A surface crowded with charge is hard to bind, because each charged group that gives up water needs a suitable partner in return. The site considered here, on an HTH cro/C1-type domain-containing protein, is largely helical and rich in lysine, arginine and glutamate, with few nonpolar side chains. The binder is an antibody Fv.

Target sequence: MNSKKTILLPKYQKIFEQIGENIKLARKRRKLTTEQVSERAGIHRATLYRIEKGDPAVAIGHYFNVFRVLNLQNDFLKLAVDDEFGRKLQDLDLL

Starting design: VH: EVQLVESGGGLIQPGGSLRLSCSASEFTISDYWMTWVRQAPGKGLEWVSIIRSTGSAEYADSVKGRFSISRDDSRNTLYLQMNSLRAEDTAVYYCARDPPYGGDSSSPDNFQIWGQGTMVTVSS VL: QSALTQPPSASGSPGQSVTISCTGTRSDIRDHGFVSWYQQHPGKAPKLIISEDNKLQSGVPARFSGSKSGNRASLTVSGLQTEDEADYYCSSYDDSTDIDVFGTGTKVTVL

The two are predicted to dock like this:
């Protein structure tokens, strides 16, 4: 009922649209079809269409499986790693 | 009100150039995917070009290499530069705002919006 | 331009149902793709009435419905009214070109 769809403000949706575009370009650089990627990722082709459009309601695990098929799974390890603000907060606590 | 207004259409000889403009009111064009769609007299609709919120662009094969889509965010205006025009480019040209994927279709911020169109005639 | 295939015309009397087909290929409509439907009255810009195969747009009467199976999508207008007389276009993203493609269009006449 509630929550069934994740809705983002347009400015934050741009981030997901950029991620979706990056995925599409990575697929096309490898000369893979949507059928090839979706089969290997274990998702329906319609789900890959949503991913490539930046749909935030698609489960993060499906995004990960697409990255895995493209051999880009390690990009997930980069999330939240470069946290300059959080490190500054931590430094203040040591004072 | 939220609206799009096209301008820059007219009569031009084959091989000529025109620049179409599409001015947006009451929304920020860089937040949306913006498109040009054309319709030759008595014919169906044809997607011509898209510029995404990221700035990336795509073109129909029929216009690739001759047309260039762009936007000026400071003027909130979409452009279509049309070079090497041919008779088959004769059409009404519409600009449109695409709704964000996954957006709430009951919210006016997520409506698809079209301009009134501007006529381009390519004739010798 | 490659186009999705639609019948050129369809007709019905007021109160009847009219169904318009839209046939595509693997690069666009085929299973798990999304289809949009547009209504265009003479002299007017197109209006989006259905998105994502069957999602009715705000302000569009509930007598409009969309469906999709395989490489074919359908628009049904039930309880046909005179204001429904218009041209109707389907549209889908085409992965081979990275841009949307329209159907050939269907003129609906209300008898």
């Amino acid at each position: 009922m509630n929550s069934k769809k994740t809705i983002l403000l347009p400015k934050y949706q741009k981030i997901f649209e950029q991620i979706g575009e990056n995925i599409k370009l990575a697929r096309k650089r490898r000369k893979l079809t949507t059928e090839q990627v979706s089969e290997r990722a274990g998702i329906h082709r319609a789900t890959l269409y949503r991913i490539e459009k930046g749909d935030p309601a698609v489960a993060i695990g499906h995004y990960f499986n697409v990255f895995r098929v493209l051999n880009l799974q390690n990009d997930f390890l980069k999330l939240a790693v470069d946290d300059e603000f959080g490190r500054k907060l931590q430094d203040l606590d040591l004072l | 009100e939220v609206q799009l207004v096209e301008s820059g259409g007219g009569l031009i000889q084959p091989g000529g150039s025109l620049r179409l403009s599409c001015s947006a009111s009451e929304f920020t064009i860089s937040d949306y995917w913006m498109t040009w769609v054309r319709q030759a007299p008595g014919k169906g609709l044809e997607w011509v070009s898209i510029i995404r919120s990221t700035g990336s662009a795509e073109y129909a094969d029929s216009v690739k290499g001759r047309f260039s889509i762009s936007r000026d965010d400071s003027r909130n205006t979409l452009y279509l530069q049309m070079n090497s025009l041919r008779a088959e480019d004769t059409a009404v040209y519409y600009c449109a705002r695409d709704p964000p994927y996954g957006g709430d279709s009951s919210s006016p911020d997520n409506f698809q919006i079209w301009g009134q169109g501007t006529m381009v005639t390519v004739s010798s | 331009q490659s186009a999705l295939t639609q019948p050129p015309s369809a007709s019905g009397s007021p109160g009847q149902s009219v169904t318009i087909s839209c046939t595509g290929t693997r690069s666009d409509i085929r299973d798990h793709g999304f289809v949009s439907w547009y209504q265009q009255h003479p002299g007017k810009a197109p209006k989006l009435i259905i998105s994502e195969d069957n999602k009715l747009q705000s302000g569009v009467p509930a007598r409009f419905s969309g469906s999709k199976s395989g490489n074919r999508a359908s628009l049904t207008v039930s309880g046909l009214q005179t204001e429904d007389e218009a041209d109707y276009y389907c549209s889908s993203y085409d992965d081979s070109t990275d841009i949307d493609v329209f159907g050939t269009g269907t003129k609906v006449t209300v008898l």

Binder residues carry H: or L: for the heavy or light chain, target residues have no prefix, and numbering is sequential along each chain. Every structure and outcome below is computed, and none has been measured. Each round modifies the current lead, initially the starting design.

## Round 1: H:W33Y

The CDR-H1 swap H:W33Y decreases predicted affinity. The tryptophan hydrogen-bonds to E17 and rests against K53, whereas the variant cannot be placed reliably on the target. In these surroundings, the smaller ring apparently cannot stand in for the indole.

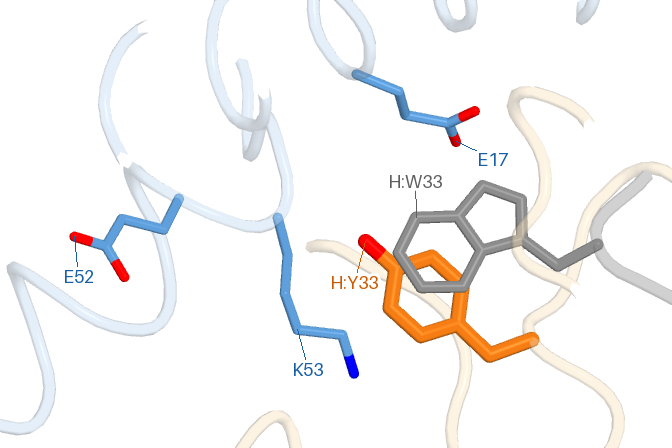
H:W33Y beside E17, E52 and K53, with the old side chain gray, the new one orange and target residues blue. The close-ups each come from a single predicted structure, whose polar contacts are dashed; the text follows the consensus of the predictions, so the two can differ.

## Round 2: Glutamates in CDR-L1

With L:R26E and L:F34E, the design is a poorer predicted binder. L:R26 has no lasting contact, but L:F34 lies against Y49, and the variant has no dependable pose. Trading aromatic packing for a carboxylate is a plausible cost, although neither swap is tested alone.

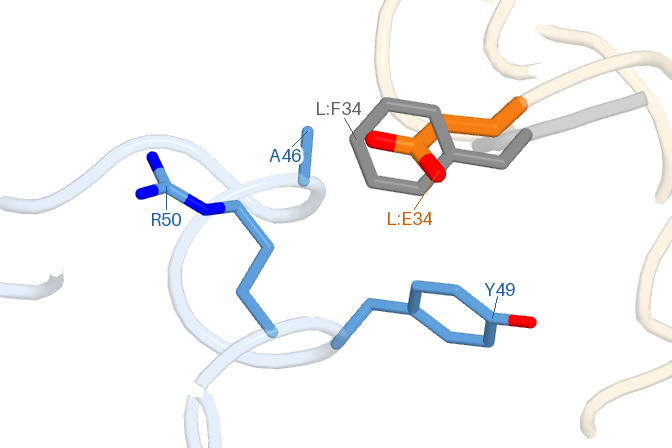
L:F34E with A46, Y49 and R50.

## Round 3: Polar swaps in CDR-H3

Together, H:P100Q and H:G103S increase predicted affinity and become part of the current lead. Neither old residue engages the target steadily; now the glutamine grazes P10, Q13 and E17, and the serine brushes I7. Elsewhere, H:D104 settles against I7 and L:D31 forms a salt bridge with R45, while L:D98 loses its bridge to K28. Replacing proline and glycine may reshape the loop, but their contributions cannot be separated.

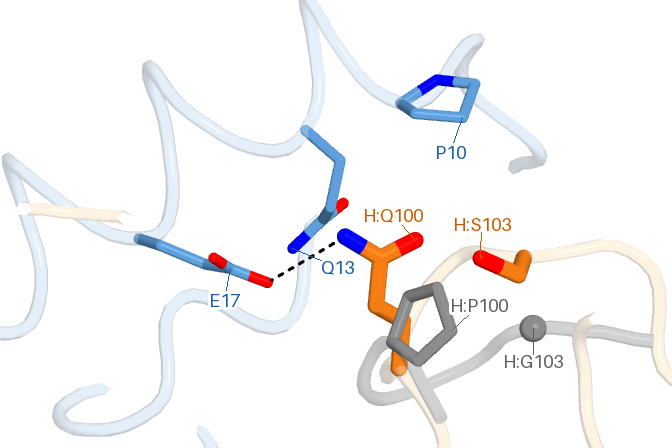
H:P100Q and H:G103S with P10, Q13 and E17.

## Round 4: L:Y93S

In CDR-L3, L:Y93S is expected to reduce affinity sharply. The tyrosine sits against Y49, and with serine no convincing complex emerges. Both side chains carry a hydroxyl, so the ring's surface and reach are probably what matter.

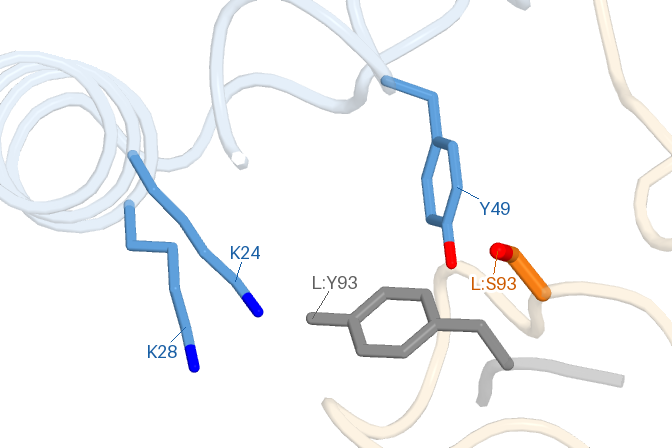
L:Y93S near K24, K28 and Y49.

## Round 5: L:D31W

Predicted affinity is essentially unchanged by L:D31W in CDR-L1, and the swap is not kept. Aspartate pairs with R45 but lies near the like-charged E35; tryptophan only skims both. H:T54 gains contact with E17, while H:Y101 loses a backbone hydrogen bond to Q13. Lost attraction and relieved repulsion may roughly cancel.

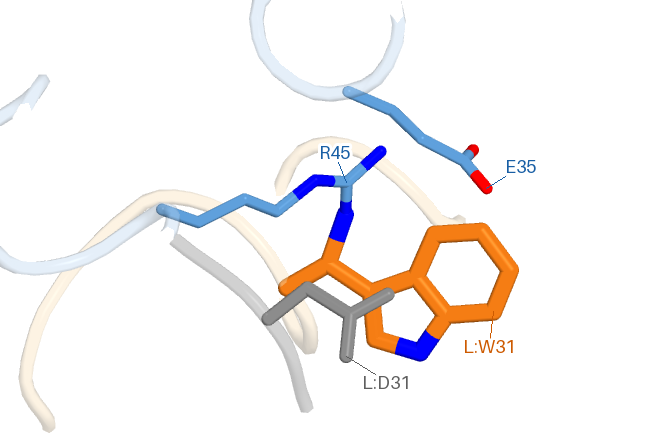
L:D31W beside E35 and R45.

## Round 6: Swaps across four loops

The combination of H:S30T, H:S56E, H:Y101A and L:D31L comes out far behind in the prediction. In the current lead, H:S30 makes a backbone hydrogen bond to K14, H:S56 bonds to E21, H:Y101 lies against Y49, K53 and D55, and L:D31 pairs with R45. The variant finds no reliable placement. Putting an acid beside E21 and removing a broad ring are both suspects.

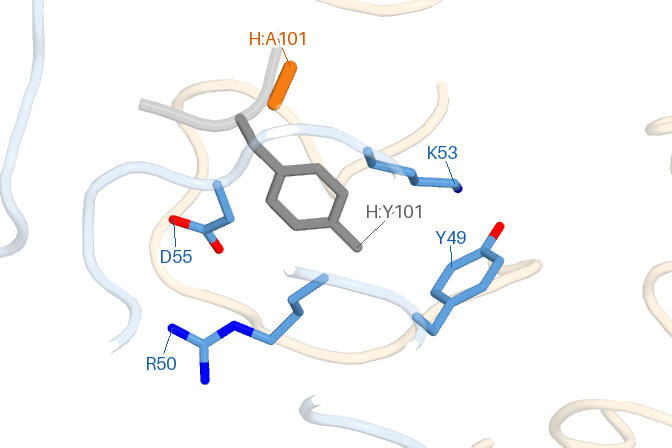
H:Y101A with Y49, R50, K53 and D55.

## Round 7: H:S30N

H:S30N, in CDR-H1, gives a better predicted binder and is carried forward. The backbone hydrogen bond to K14 persists, while L:F34 gains contact with A46 and H:D104 leaves I7. These shifts do not clearly explain the gain.

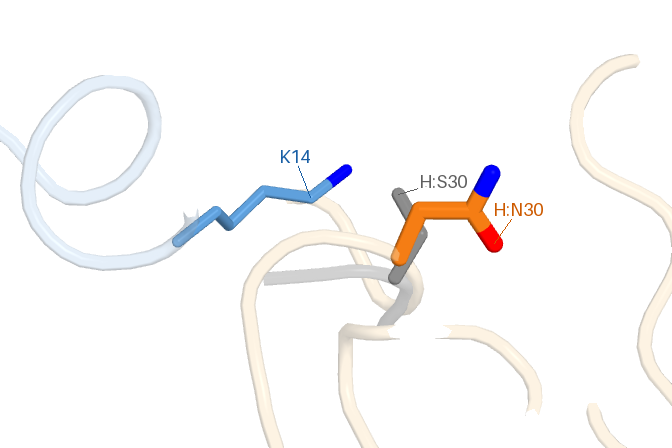
H:S30N next to K14.

## Round 8: CDR-H2 and CDR-L1

When H:R52A, H:S53L, L:D31Y and L:G33R are combined, predicted affinity decreases steeply. No trustworthy pose remains. Removing H:R52 should ease repulsion with K24, but leucine cannot reproduce the hydrogen bond from H:S53 to E17, nor tyrosine the salt bridge from L:D31 to R45. The previously unengaged L:G33 also acquires bulk and charge. Any of these could contribute.

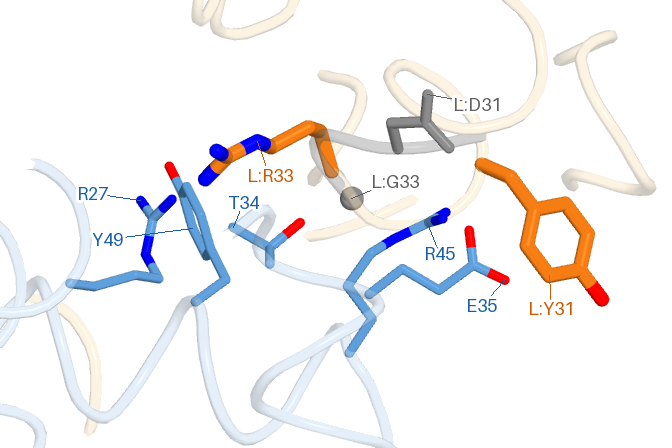
L:D31Y and L:G33R laid onto the earlier design's pose, with R27, T34, E35, R45 and Y49.

## Round 9: H:D31Y

The CDR-H1 variant H:D31Y is inferior by the score. Aspartate touches P10 and forms a salt bridge with K14, whereas tyrosine lies against P10 and K11. H:N30 also loses its backbone bond to K14, and the positive framework residue H:R71 comes near that lysine. The bulky ring seems to disturb the loop's fit around K14.

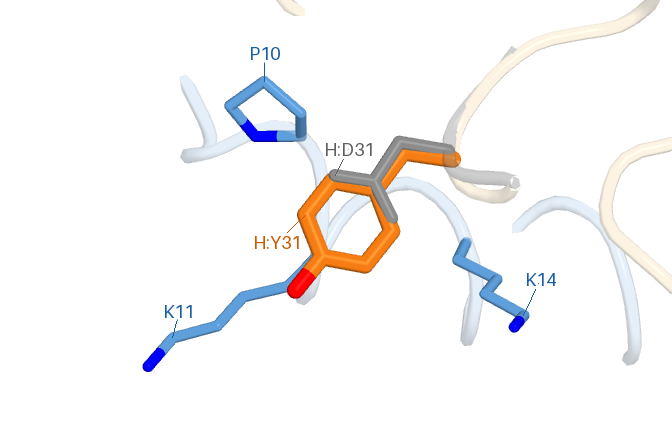
H:D31Y with P10, K11 and K14.

## Round 10: Four heavy-chain swaps

H:N30S, H:D31N and H:W33Y in CDR-H1, with H:F111Q in CDR-H3, come out ahead in the prediction and define the current lead. The restored serine keeps the backbone bond to K14, and H:N31 retains P10 but gives up the salt bridge. H:Y33 rests on E17 where tryptophan met K53. H:Q111, like its predecessor, has no steady contact, and H:R71 approaches K14.

No single swap can be credited. Yet H:W33Y is unfavorable alone in round 1, so either its effect depends on its neighbors or the other swaps outweigh it.

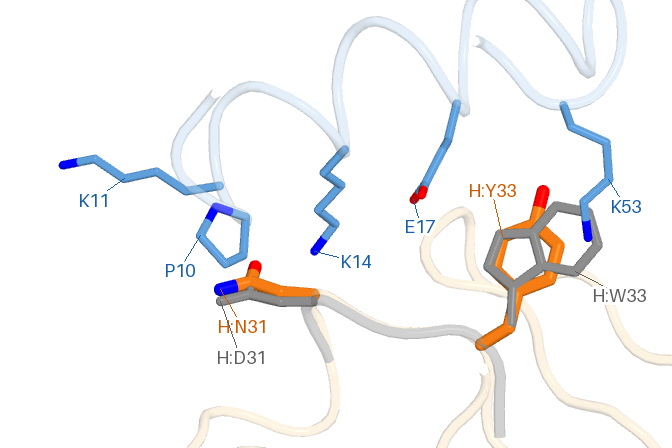
H:D31N and H:W33Y with P10, K11, K14, E17 and K53.

## Round 11: Adjacent pairs in CDR-H1 and CDR-H3

Introducing H:N31D, H:Y32D, H:G102L and H:S103A yields a much poorer predicted binder. Beforehand, H:N31 and H:Y32 touch P10, H:G102 bonds backbone to backbone with L8, and H:S103 has a backbone bond to K5. Afterward, the pose is uncertain. Since earlier leads tolerate H:D31, the likelier causes are an adjacent acid replacing a ring, or crowding at the glycine.

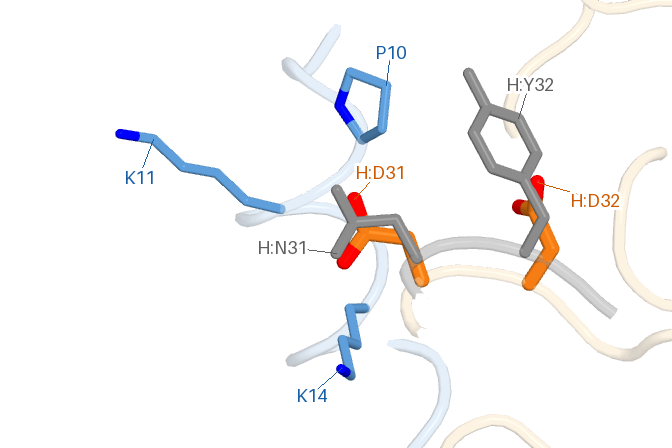
H:N31D and H:Y32D superimposed on the earlier design's pose, with P10, K11 and K14.

## Round 12: Swaps on both chains

The set H:Y32W, H:T54M, L:F34W and L:D98G is far inferior by the score. The Fv adopts a different pose, in which H:W32 lacks the P10 contact and L:G98 lacks the aspartate's salt bridge to K24. H:M54 meets E39 instead of Q18 and E21, and L:W34 keeps A46 and Y49 but exchanges R50 for R45. The rearrangement obscures individual effects.

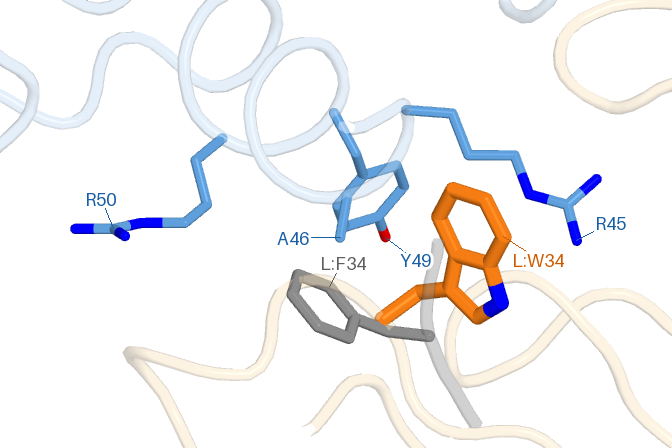
L:F34W with R45, A46, Y49 and R50.

## Round 13: H:S107L

H:S107L in CDR-H3 is expected to reduce affinity. Leucine reaches I7, where serine has no stable contact, but the hydrogen bonds from H:Q100 to E17 and from H:G102 to L8 disappear. The new hydrophobic contact apparently fails to repay the polar ones lost.

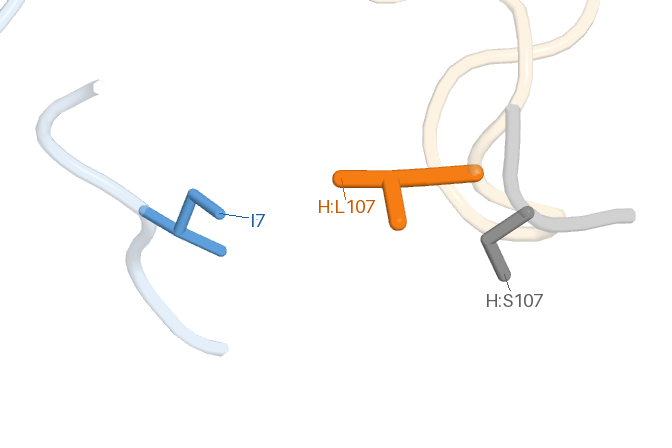
H:S107L beside I7.

## Round 14: H:A57T

The CDR-H2 swap H:A57T finishes about level in the prediction and is not adopted. Neither residue engages the target consistently, which fits a position outside the interface.

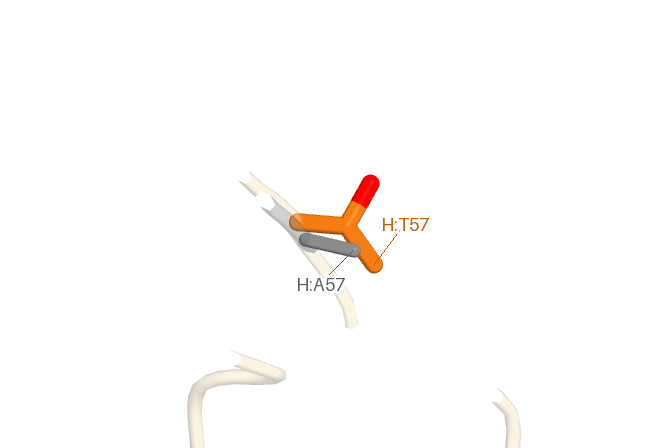
H:A57T, with no target residue close enough to draw.

## Round 15: Branched side chains

Predicted affinity decreases with H:S30I in CDR-H1 and H:Y101V in CDR-H3. Isoleucine preserves the backbone bond to K14, and valine still meets K53 and D55 but no longer R50. Valine's shorter reach is a reasonable explanation, though isoleucine may contribute.

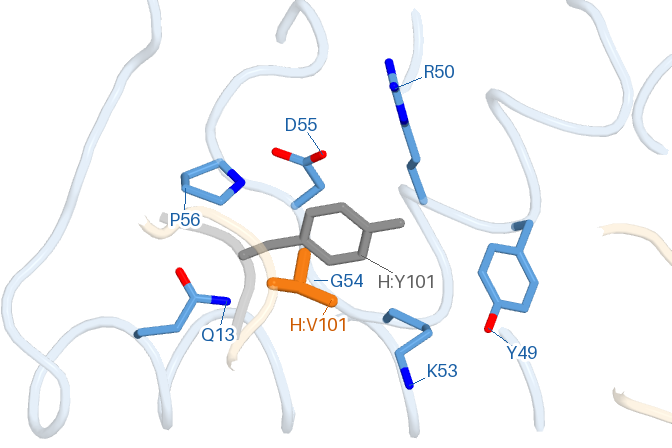
H:Y101V with nearby target residues, including Y49, R50, K53 and D55.

## Round 16: CDR-H1, CDR-H3 and CDR-L3

A variant carrying H:S30M, H:Y32R, H:S105G and L:D95E comes out far behind in the prediction. Originally, H:S30 bonds to K14, H:Y32 meets P10, H:S105 brushes K5, and L:D95 forms salt bridges with R27 and K28. The variant cannot be positioned with confidence. Arginine may suit the lysine-rich surroundings of P10 poorly, and glutamate keeps the charge but alters its reach; neither effect is isolated.

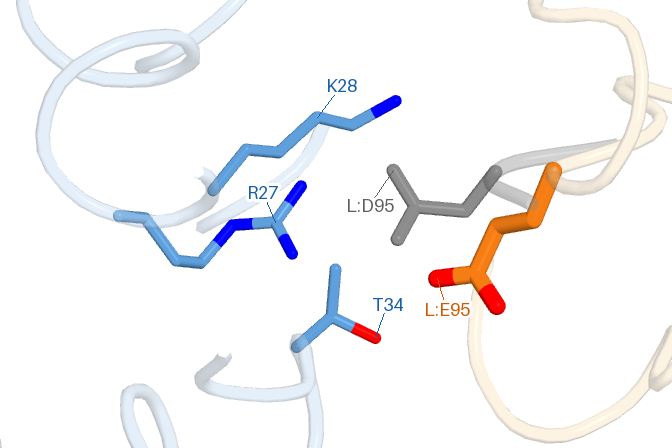
L:D95E laid onto the earlier design's pose, with R27, K28 and T34.

## Round 17: H:N31Y

H:N31Y in CDR-H1 makes a poorer predicted binder. Tyrosine keeps P10 and adds K11, so the contacts alone do not explain the loss. The result echoes round 9, this time with no salt bridge to lose, suggesting that the ring itself fits poorly.

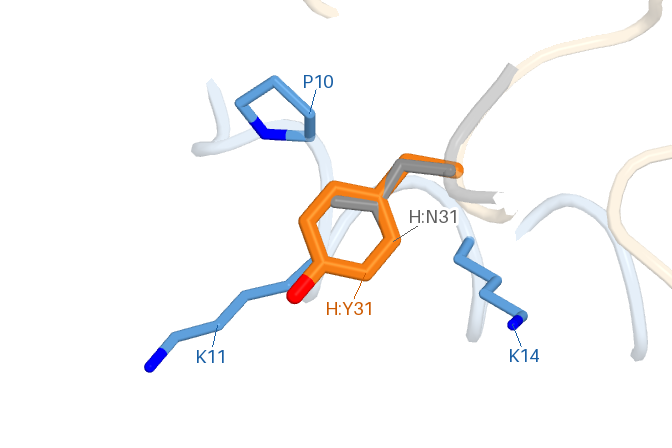
H:N31Y near P10, K11 and K14.

## What the predictions favor

The best design is that of round 10, which differs from the start by H:D31N, H:W33Y, H:P100Q, H:G103S and H:F111Q. It is a far better predicted binder than the starting design, although confidence in its modelled interface is only moderate.

Final design: VH: EVQLVESGGGLIQPGGSLRLSCSASEFTISNYYMTWVRQAPGKGLEWVSIIRSTGSAEYADSVKGRFSISRDDSRNTLYLQMNSLRAEDTAVYYCARDPQYGSDSSSPDNQQIWGQGTMVTVSS VL: QSALTQPPSASGSPGQSVTISCTGTRSDIRDHGFVSWYQQHPGKAPKLIISEDNKLQSGVPARFSGSKSGNRASLTVSGLQTEDEADYYCSSYDDSTDIDVFGTGTKVTVL

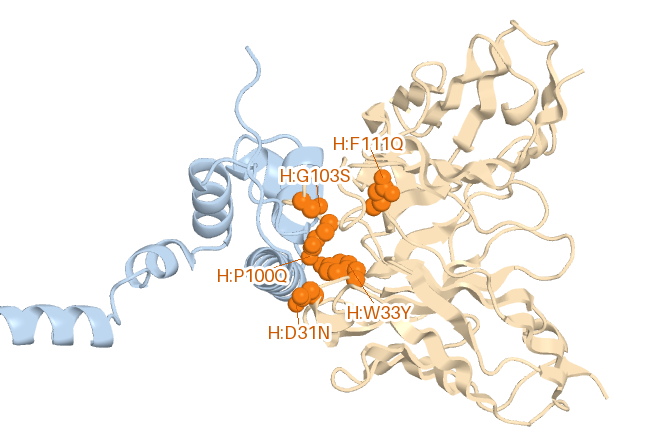
The final complex, with the target pale blue, the binder pale orange and side chains that differ from the start as orange spheres.

The predictions favor aromatic rings against the target's Y49 to D55 stretch, supplied by L:Y93, L:F34 and H:Y101, with the clearest evidence for L:Y93. Acidic side chains meet the basic patches: L:D95 at R27 and K28, L:D98 at K24, and L:E52 at R50. Neutral hydrogen-bond donors serve the glutamates, with H:S53 and H:Q100 at E17, and H:T54 and H:S56 at E21. H:N31 and H:Y32 cover P10, while the small H:G102 and H:S103 make backbone bonds to L8 and K5.

The predictions disfavor serine in place of L:Y93, tyrosine in place of H:N31, and leucine in place of H:S107. Less directly, the combined swaps argue against removing the other interface rings or replacing the CDR-H2 hydroxyls with nonpolar or acidic groups. On this surface, added bulk is not expected to help where it displaces existing hydrogen bonds.